# Mutations of a minibinder against a Metabacillus DUF5063 domain-containing protein

Target, the DUF5063 domain-containing protein from Metabacillus: MKAGYLEKMYVKEAEAFLNKASEYCHLIENFSVFSESDKVINLLKTISSLYAAALTLPESNLAEEEITALDFALPDINLGDMANYWALFDPYTYEEPVACSLNDDLQDIYRDVKEGILLFQNYRKSEATWHWKFTFESHWGQHALQAMRVLHGAVGAER

Starting minibinder: LVDEAKDFIALRRRYKNPNFDSRYFVQFAINKSGYNLDVLRELLSEVEELYEAVEGEGDLDEDDYQDLEGFRDIIKYLRRYIEANQ

In silico complex, binder last:
Amino acid sequence: MKAGYLEKMYVKEAEAFLNKASEYCHLIENFSVFSESDKVINLLKTISSLYAAALTLPESNLAEEEITALDFALPDINLGDMANYWALFDPYTYEEPVACSLNDDLQDIYRDVKEGILLFQNYRKSEATWHWKFTFESHWGQHALQAMRVLHGAVGAER
Amino acid sequence: LVDEAKDFIALRRRYKNPNFDSRYFVQFAINKSGYNLDVLRELLSEVEELYEAVEGEGDLDEDDYQDLEGFRDIIKYLRRYIEANQ
């Protein structure tokens, strides 16, 4: 259970996630260079790959006081009217739908994932892995699913 | 689950970001509980204790009020779920 060298057993999965995380963040950071149709398909491909990689992230038992904030710029994203949609937080409970934004989804995923990248690059691999997994389960994972649902419909509309 | 609530609220405070909506944590807790209302009632009680502990510290700063807001929202949505599913 203790520390240090057991975490090396899971480095391969963390590095696999890092690769997908880097691809996603690169796409978001360079969003303006893609055509409208390329944006939708590339987002869907990249988010689905990122989501799949997150499912293999190892559990971490690091203490919560190791959570660290790193400052970085958030890319500006604007998908226009396509961005606005309605969703339910809990599919098993009848509640009013919540107004949601694809722009916000993409930015939230970016924020959570990019912080882990920066931690990983600063030789804080266990902290990065914990951050990715926890925020996946408690935050950006749901944003990713909601984004993919909207993007799926948009792919169909591209003829 | 209460330790994960603390971690979520700490990240919410650090990000200063309304998109760290407490409802995302509540959905996470529902899933981790396996839809077990007794587990969720225990979590609710534990978060209520955390809320009271922060509220009772005196000389609250902005970070304390942000944490209180986050815990209050977790309490609100947990109660709503439990009442709807009991």

Every structure and binding outcome described here was computed, and none was measured.

## F28Y

Phe28, in the binder's second helix, lay against Phe134, Glu137 and Ser138 of the target. F28Y yielded a binder predicted to grip the target less firmly than the starting design, and it was not kept.

Tyr28 reached the same target residues, but binder Asn17 lost contact with target Arg111, and binder Gln27 with target Asp90. The added hydroxyl found no hydrogen-bond partner on the target, so it may have brought bulk and a desolvation cost with nothing in return.

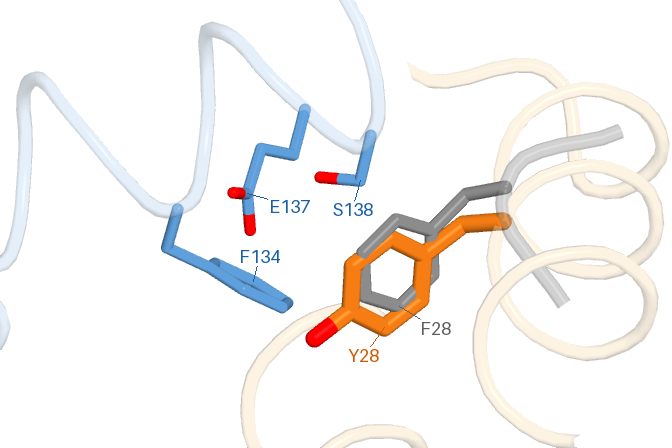
F28Y beside target Phe134, Glu137 and Ser138, with the old side chain in gray, the new one in orange and the target's residues in blue. In every panel, a dashed line is a polar contact in that particular model; the text counts only contacts that most of the models share.

## Y24D

Tyr24, also in the binder's second helix, rested on target Phe89, His139, Gln142 and His143 and was hydrogen-bonded to His143. Relative to the starting design, Y24D did not appreciably alter the predicted association with the target, and the starting design was retained.

Asp24 kept only the packing on His139 and the hydrogen bond to His143, while the neighboring binder residue Arg23 gained a salt bridge with target Glu95. These polar interactions may have offset the loss of the ring.

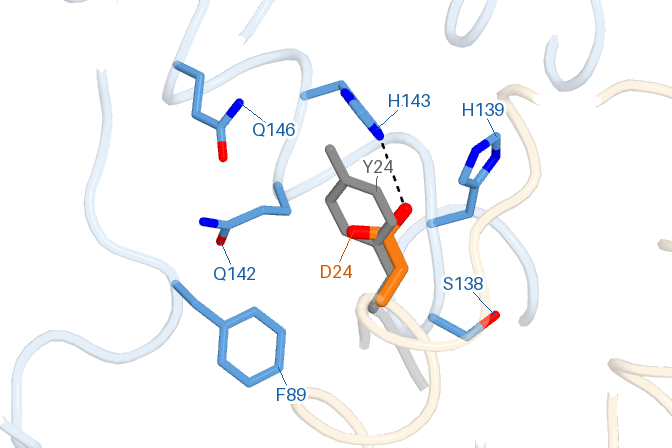
Y24D with target Phe89, His139, Gln142 and His143.

## Y15R/Y24H

This candidate replaced Tyr24 together with Tyr15, a residue in the binder's first helix that lay against target Arg111 and Glu115 and hydrogen-bonded to His131. Built from the starting design, the Y15R/Y24H variant was predicted to be the weaker binder and was set aside.

No reliable pose emerged, so the new contacts were unknown. Arginine at position 15 could have been repelled by target Arg111, but its effect could not be separated from that of the histidine.

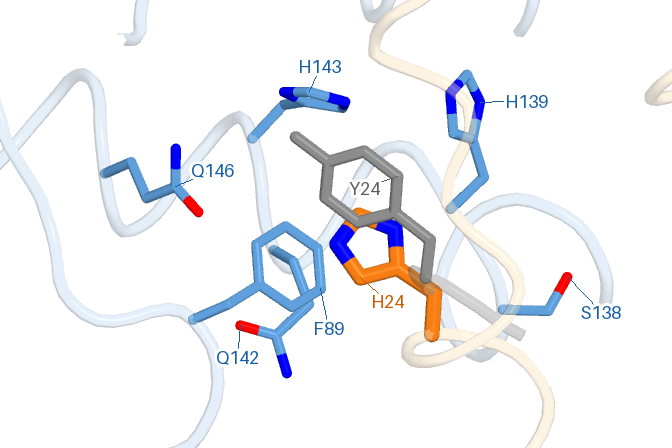
Y24H with target Phe89, His139, Gln142 and His143.

## F28R

F28R put a long, charged side chain in place of the binder ring that met target Phe134, Glu137 and Ser138. The resulting binder was predicted to hold the target far less firmly than the starting design and was discarded.

The complex could not be modelled with confidence. Although target Glu137 offered a possible charge partner, this result and that of F28Y suggested that the site preferred a wholly nonpolar ring.

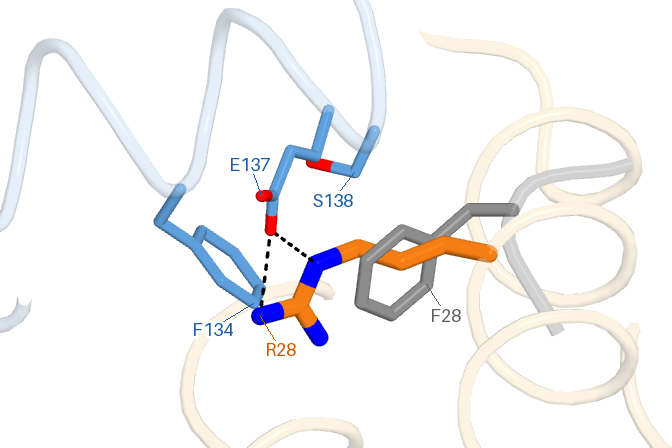
F28R with target Phe134, Glu137 and Ser138.

## F20L

Phe20, in the loop between the binder's first two helices, contacted target Asp112 and His139. Relative to the starting design, F20L strengthened the predicted association, and this candidate became the best design so far.

Leu20 touched only His139. Binder Leu11 and Phe28 also lost contact with target Phe134, and binder Lys32 lost its salt bridge with target Glu137. These losses did not explain the improvement, although a smaller hydrophobic side chain may have let the loop settle more easily without crowding the target's charged Asp112.

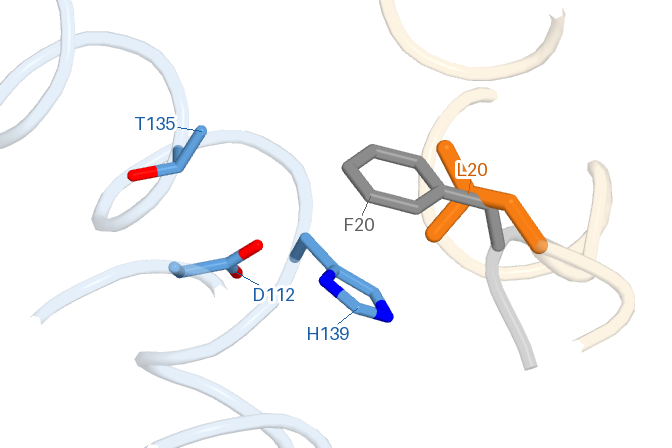
F20L with target Asp112, Thr135 and His139.

## Y24Q

In the F20L design, binder Tyr24 still packed against target Phe89, His139, Gln142 and His143, with a hydrogen bond to His143. The Y24Q variant of this design was predicted to be a much weaker binder and was not carried forward.

Its placement on the target was too uncertain to assign contacts. Because aspartate had been tolerated here, albeit in the starting design, loss of the ring was an incomplete explanation. Glutamine may have been unable to preserve the bond to His143.

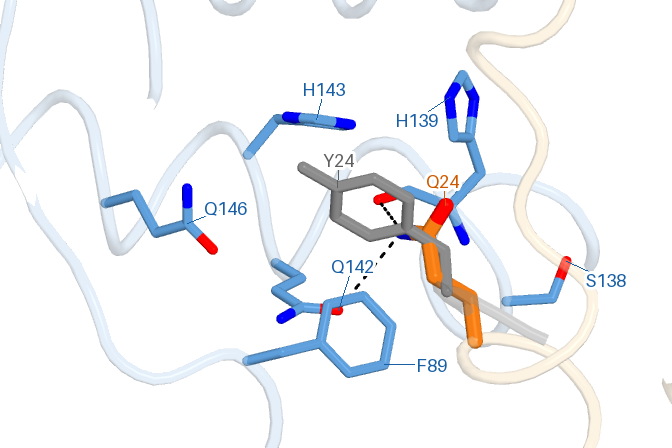
Y24Q with target Phe89, His139, Gln142 and His143.

## D7N/R14H

Both mutations lay in the binder's first helix. Asp7 contacted target Trp130 and Phe134, while Arg14 lay on target Ile67 and Ala69 and formed a salt bridge with Glu115. D7N/R14H yielded a binder predicted to grip the target more firmly than the best design so far, and both mutations were carried forward with F20L.

Asn7 added target Ile67 to the earlier contacts. His14 gave up the salt bridge but packed along target Ile67, Thr68 and Ala69 and hydrogen-bonded to the backbone of Ile67. Binder Ala10 and Leu11 also gained contact with Ile67, and Leu11 with target His131. A neutral residue beside the aromatic patch and a more compact one beside the target loop probably let the helix sit closer, although neither mutation could be credited alone.

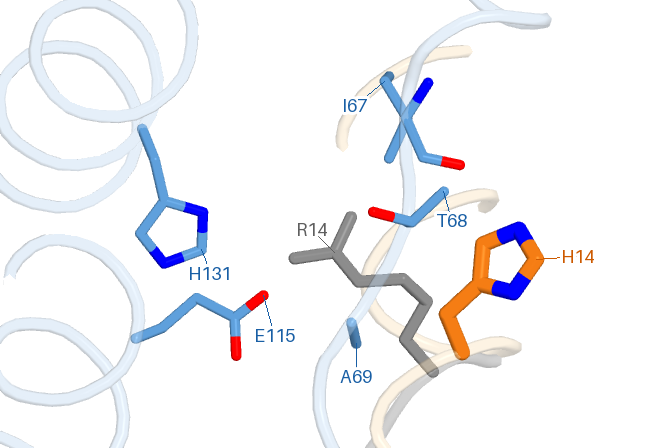
R14H with target Ile67, Thr68, Ala69 and Glu115.

## L20M/F28I

Binder Leu20 touched target His139, and binder Phe28 now rested on target Glu137 and Ser138. Relative to the best design so far, L20M/F28I greatly weakened the predicted association, and neither mutation was kept.

No dependable pose was obtained. Both replacements were hydrophobic, which suggested that shape also mattered at one or both sites. The β-branched isoleucine could not reproduce a flat ring, and methionine was more flexible than leucine, but their contributions were not resolved.

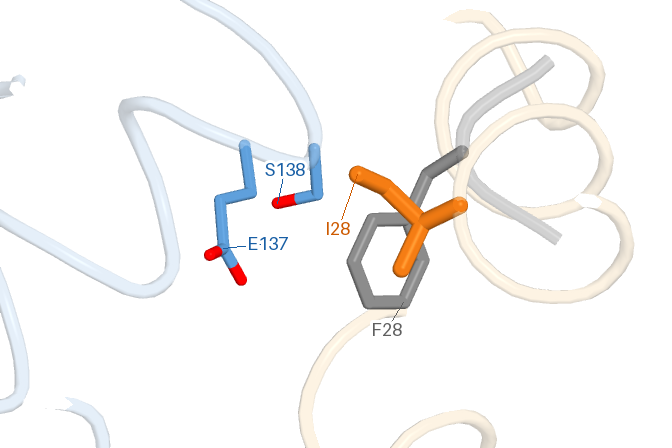
F28I with target Glu137 and Ser138.

## N7H/L20F

Binder Asn7 contacted target Ile67, Trp130 and Phe134, and binder Leu20 contacted target His139. The N7H/L20F variant, built from the best design so far, was predicted to be far weaker and was rejected.

His7 kept Trp130 and Phe134 but lost Ile67, and Phe20 stayed on His139. Binder Ala10 and Leu11 also left Ile67, and binder His14 lost its bond to that residue's backbone. New hydrogen bonds from binder Tyr15, Asn17 and Asn19 to target Arg111, Asp108 and His139, respectively, did not compensate. Either bulkier side chain may have eased the first helix away from the target loop.

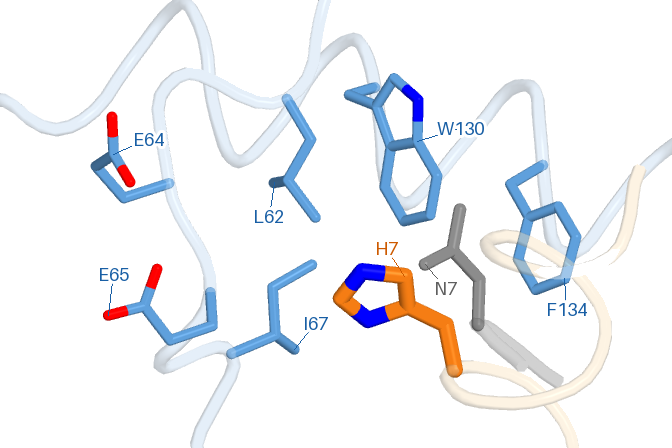
N7H with target Ile67, Trp130 and Phe134.

## H14R/K32L

Binder His14 lay along target Ile67, Thr68 and Ala69, bonded to the Ile67 backbone. Lys32, in the binder's second helix, formed salt bridges with target Glu59 and Glu137. H14R/K32L gave a binder with a looser predicted grip than the best design so far, and it was dropped.

Arg14 recovered its salt bridge with target Glu115 but lacked the backbone bond and the Thr68 contact, and Leu32 made no lasting contact with the target. Binder Ala10 and Leu11 left target Ile67 and binder Phe8 left target Ser138, although binder Gln27 gained hydrogen bonds to target Asp90. Poorer seating of the first helix, loss of the lysine's charge pairing, or both could have been responsible.

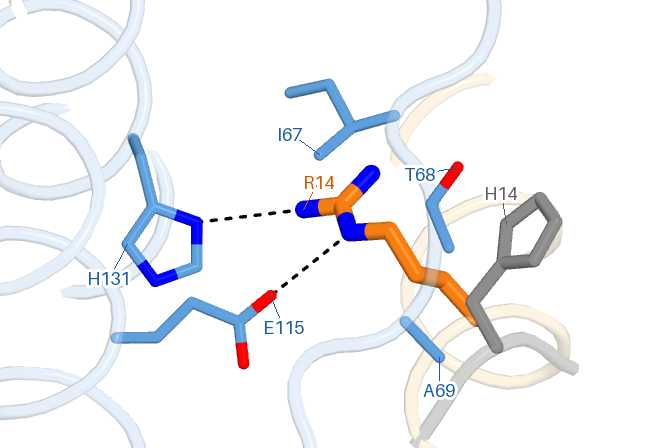
H14R with target Ile67, Thr68, Ala69 and Glu115.

## F25T/Y35M

Phe25, in the binder's second helix, only grazed target Ser138, while Tyr35, in the following loop, lay against target Tyr92. Relative to the best design so far, F25T/Y35M sharply weakened the modelled association and was not adopted.

Neither new residue held a persistent target contact, and the binder shifted. Binder Tyr15 met target His139, and binder Lys16 met target Asp104 and Gln107, while binder Ala10 and His14 lost interactions with target Ile67 and Thr68. Tyr35 may have anchored one edge of the interface, or Phe25 may have supported the binder's own fold.

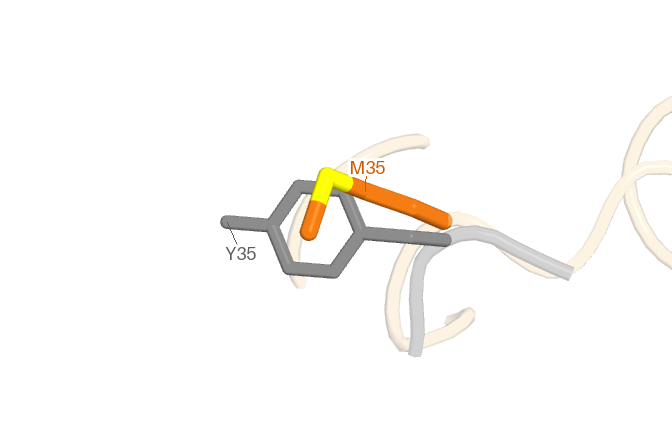
Y35M, with the old binder laid onto the new pose and no target residue close enough to be drawn.

## Y24Q with D7N/R14H/F20L

Y24Q was next made in the design carrying D7N/R14H/F20L, where binder Tyr24 retained its packing on target Phe89, His139, Gln142 and His143 and its bond to His143. The variant was predicted to be much the weaker binder, and tyrosine was retained.

Gln24 touched Phe89 and His139 and bonded to the His139 backbone, but reached neither Gln142 nor His143. Binder Ala10, Leu11 and His14 lost contact with target Ile67, His131 and Thr68, respectively. Tyrosine and aspartate had both bonded to His143, which supported the inference that this bond helped to position the binder.

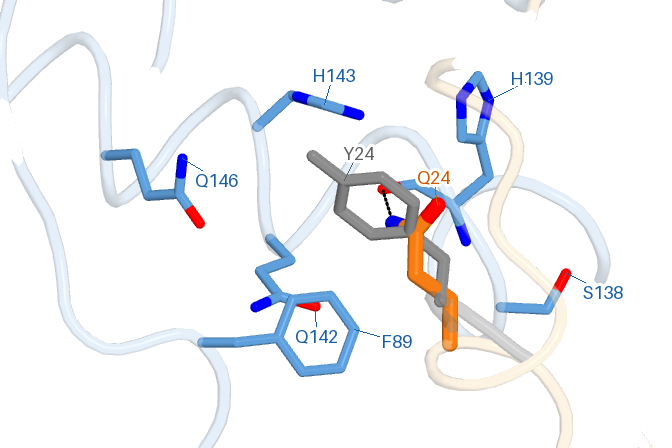
Y24Q with target Phe89, His139, Gln142 and His143.

## K16R

Lys16, in the loop after the binder's first helix, made only marginal contact with target Asp71. K16R yielded a binder expected to grip the target less firmly than the best design so far, and it was not kept.

Arg16 found no stable partner on the target, while binder Tyr15 gained a backbone hydrogen bond to target Arg111. The contacts did not account for the decline after so conservative a change.

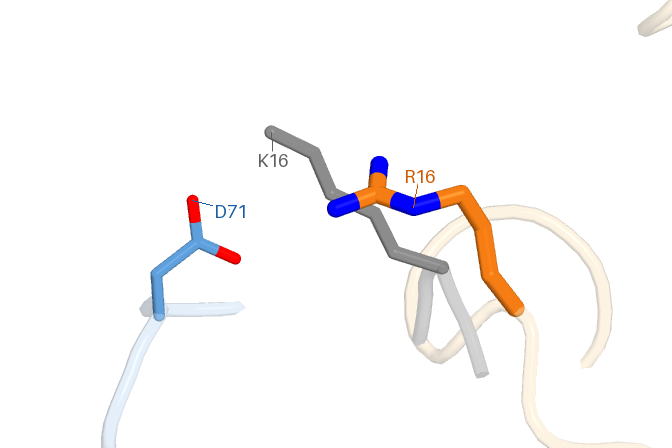
K16R with target Asp71.

## E4D/R23Y

Glu4, in the binder's first helix, touched target Phe134. Arg23, in the second, lay on target Phe89 and formed a salt bridge with Glu95. Relative to the best design so far, E4D/R23Y weakened the predicted association and was set aside.

Asp4 and Tyr23 kept the respective phenylalanine contacts, but the salt bridge disappeared and the pose moved. Binder His14 met target Arg111 while losing Thr68 and the Ile67 backbone bond. Binder Tyr15 bonded to target His139, and binder Phe8 left target Ser138. Either the lost charge pair or the shorter acid at position 4 could have prompted the rearrangement.

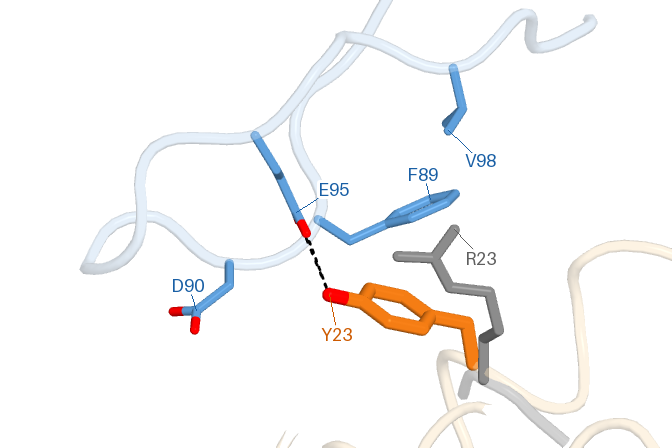
R23Y with target Phe89, Asp90, Glu95 and Val98.

## E4K

E4K reversed the charge of binder Glu4, which lay against target Phe134. Built from the best design so far, this variant was predicted to be the stronger binder, and the mutation was carried forward.

Lys4 remained on Phe134. Binder Asn7 gained a hydrogen bond to the backbone of target Leu62, binder Ala10 reached target Glu64, and binder Asn19 formed a backbone hydrogen bond with target His139. Binder Lys32 lost its salt bridge with target Glu137. Lys4 made no salt bridge itself, but a positive charge probably suited the vicinity of Glu137 better than an acid did.

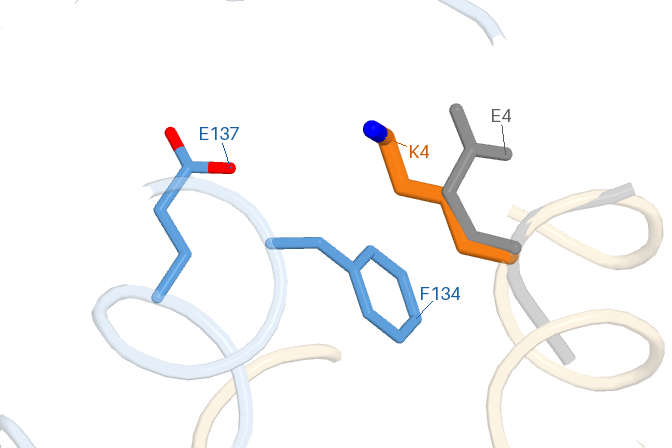
E4K with target Phe134 and Glu137.

## L20F/F28Y

In the design now carrying E4K, binder Leu20 contacted target His139, and binder Phe28 contacted target Glu137 and Ser138. L20F/F28Y yielded a binder predicted to hold the target less firmly than this design, and it was discarded.

Phe20 stayed on His139, Tyr28 additionally reached target Phe134, and binder Lys32 paired again with Glu137. However, binder Phe25 lost its backbone-to-backbone hydrogen bond with Ser138, and binder Gln27 lost its bonds to target Asp90. The larger side chains may have displaced the second helix slightly, consistent with the earlier single mutations at both positions.

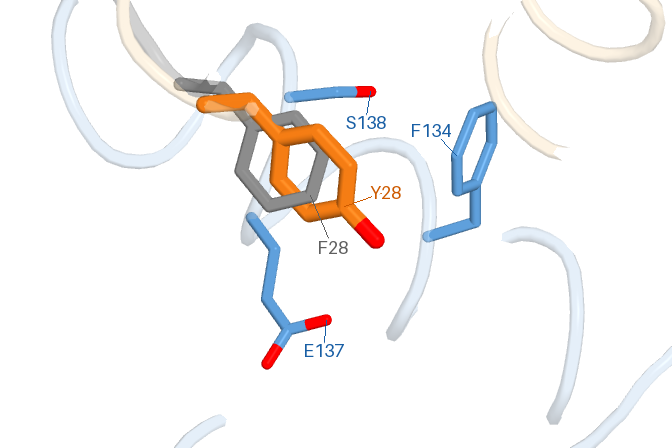
F28Y with target Phe134, Glu137 and Ser138.

## L20F

This candidate changed only Leu20, the binder loop residue resting on target His139. Relative to the best design so far, L20F greatly weakened the predicted association, and leucine was retained.

The binder adopted a different pose, with Phe20 against target Ala87, Leu88, Phe89, Val98 and Gln146. Binder Asn7 exchanged its bond to the backbone of target Leu62 for one to that of Ile67, and binder Phe8 lost target Phe134 and Ser138. Although the ring found a more hydrophobic site, it apparently did so at the expense of the wider interface.

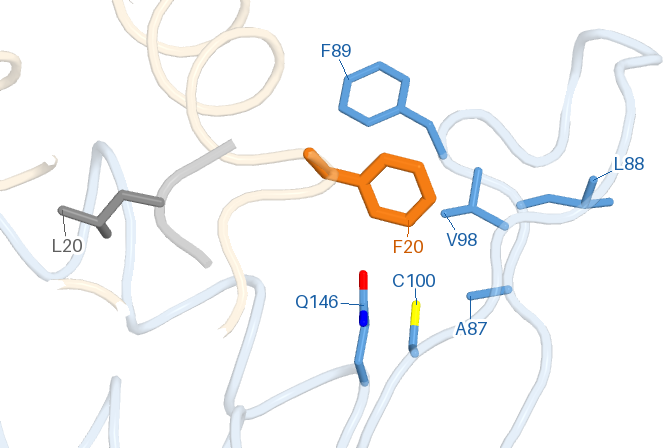
L20F with target Ala87, Leu88, Phe89, Val98 and Gln146, with the old binder laid onto the new pose.

## L11R/Y15K

In the binder's first helix, Leu11 packed against target Ile67 and His131. Tyr15 lay on target Ala69, Arg111 and His131 and hydrogen-bonded to Asp112 and His131. The L11R/Y15K variant was predicted to bind far more weakly than the best design so far and was not kept.

In a shifted pose, Arg11 touched target Thr135 and formed salt bridges with Asp112 and Glu115, while Lys15 sat near the like charge of target Arg111. Binder Asn7 lost its bond to target Leu62, and binder Ala10 left target Glu64 and Ile67. The new salt bridges probably could not repay the repulsion and lost packing, although the two mutations were not separated.

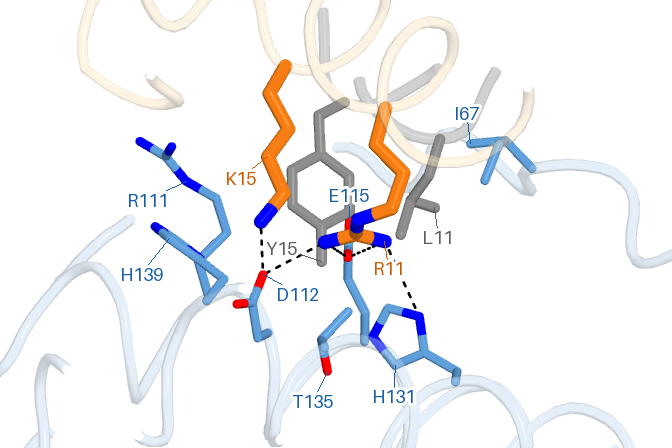
L11R/Y15K with target Ile67, Arg111, Asp112, Glu115 and His131.

## Final design and the target's preferences

The best design overall carried E4K/D7N/R14H/F20L. It was predicted to bind far better than the starting design, with a confidently modelled interface.

Final sequence: LVDKAKNFIALRRHYKNPNLDSRYFVQFAINKSGYNLDVLRELLSEVEELYEAVEGEGDLDEDDYQDLEGFRDIIKYLRRYIEANQ

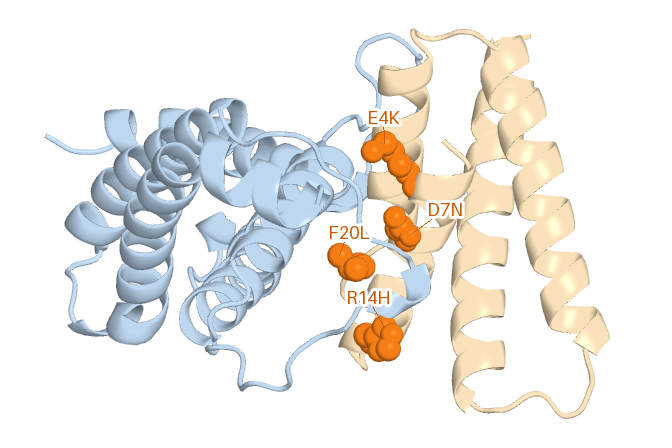
The final complex, with the target in pale blue, the binder in pale orange and the side chains that differ from the start as orange spheres.

The predictions favored a first helix seated closely against the target's Ile67 loop and the aromatic patch of Trp130, His131 and Phe134. The preferred binder residues there were a positive Lys4 and the compact, polar pair Asn7 and His14, which bonded to the target's backbone. Binder Phe8, Ala10 and Leu11 supplied nonpolar packing, and Tyr15 combined a ring with hydrogen bonds to target Asp112 and His131.

Further along the binder, the predictions favored leucine at position 20 against target His139 and phenylalanine at position 28 against target Glu137 and Ser138. Position 24 appeared to need a side chain able to hydrogen-bond to target His143, as tyrosine did and, in the starting design, aspartate. Binder Lys16, Arg23, Phe25, Lys32 and Tyr35 were best left in place, although all but Lys16 were changed only in pairs.

The predictions disfavored phenylalanine at binder position 20, glutamine at 24, and tyrosine or arginine at 28. On the evidence of paired mutations, positive charges at 11 and 15, near target Arg111, were also best avoided. New salt bridges or hydrogen bonds did not rescue candidates in which the first helix lost its fit against target Ile67.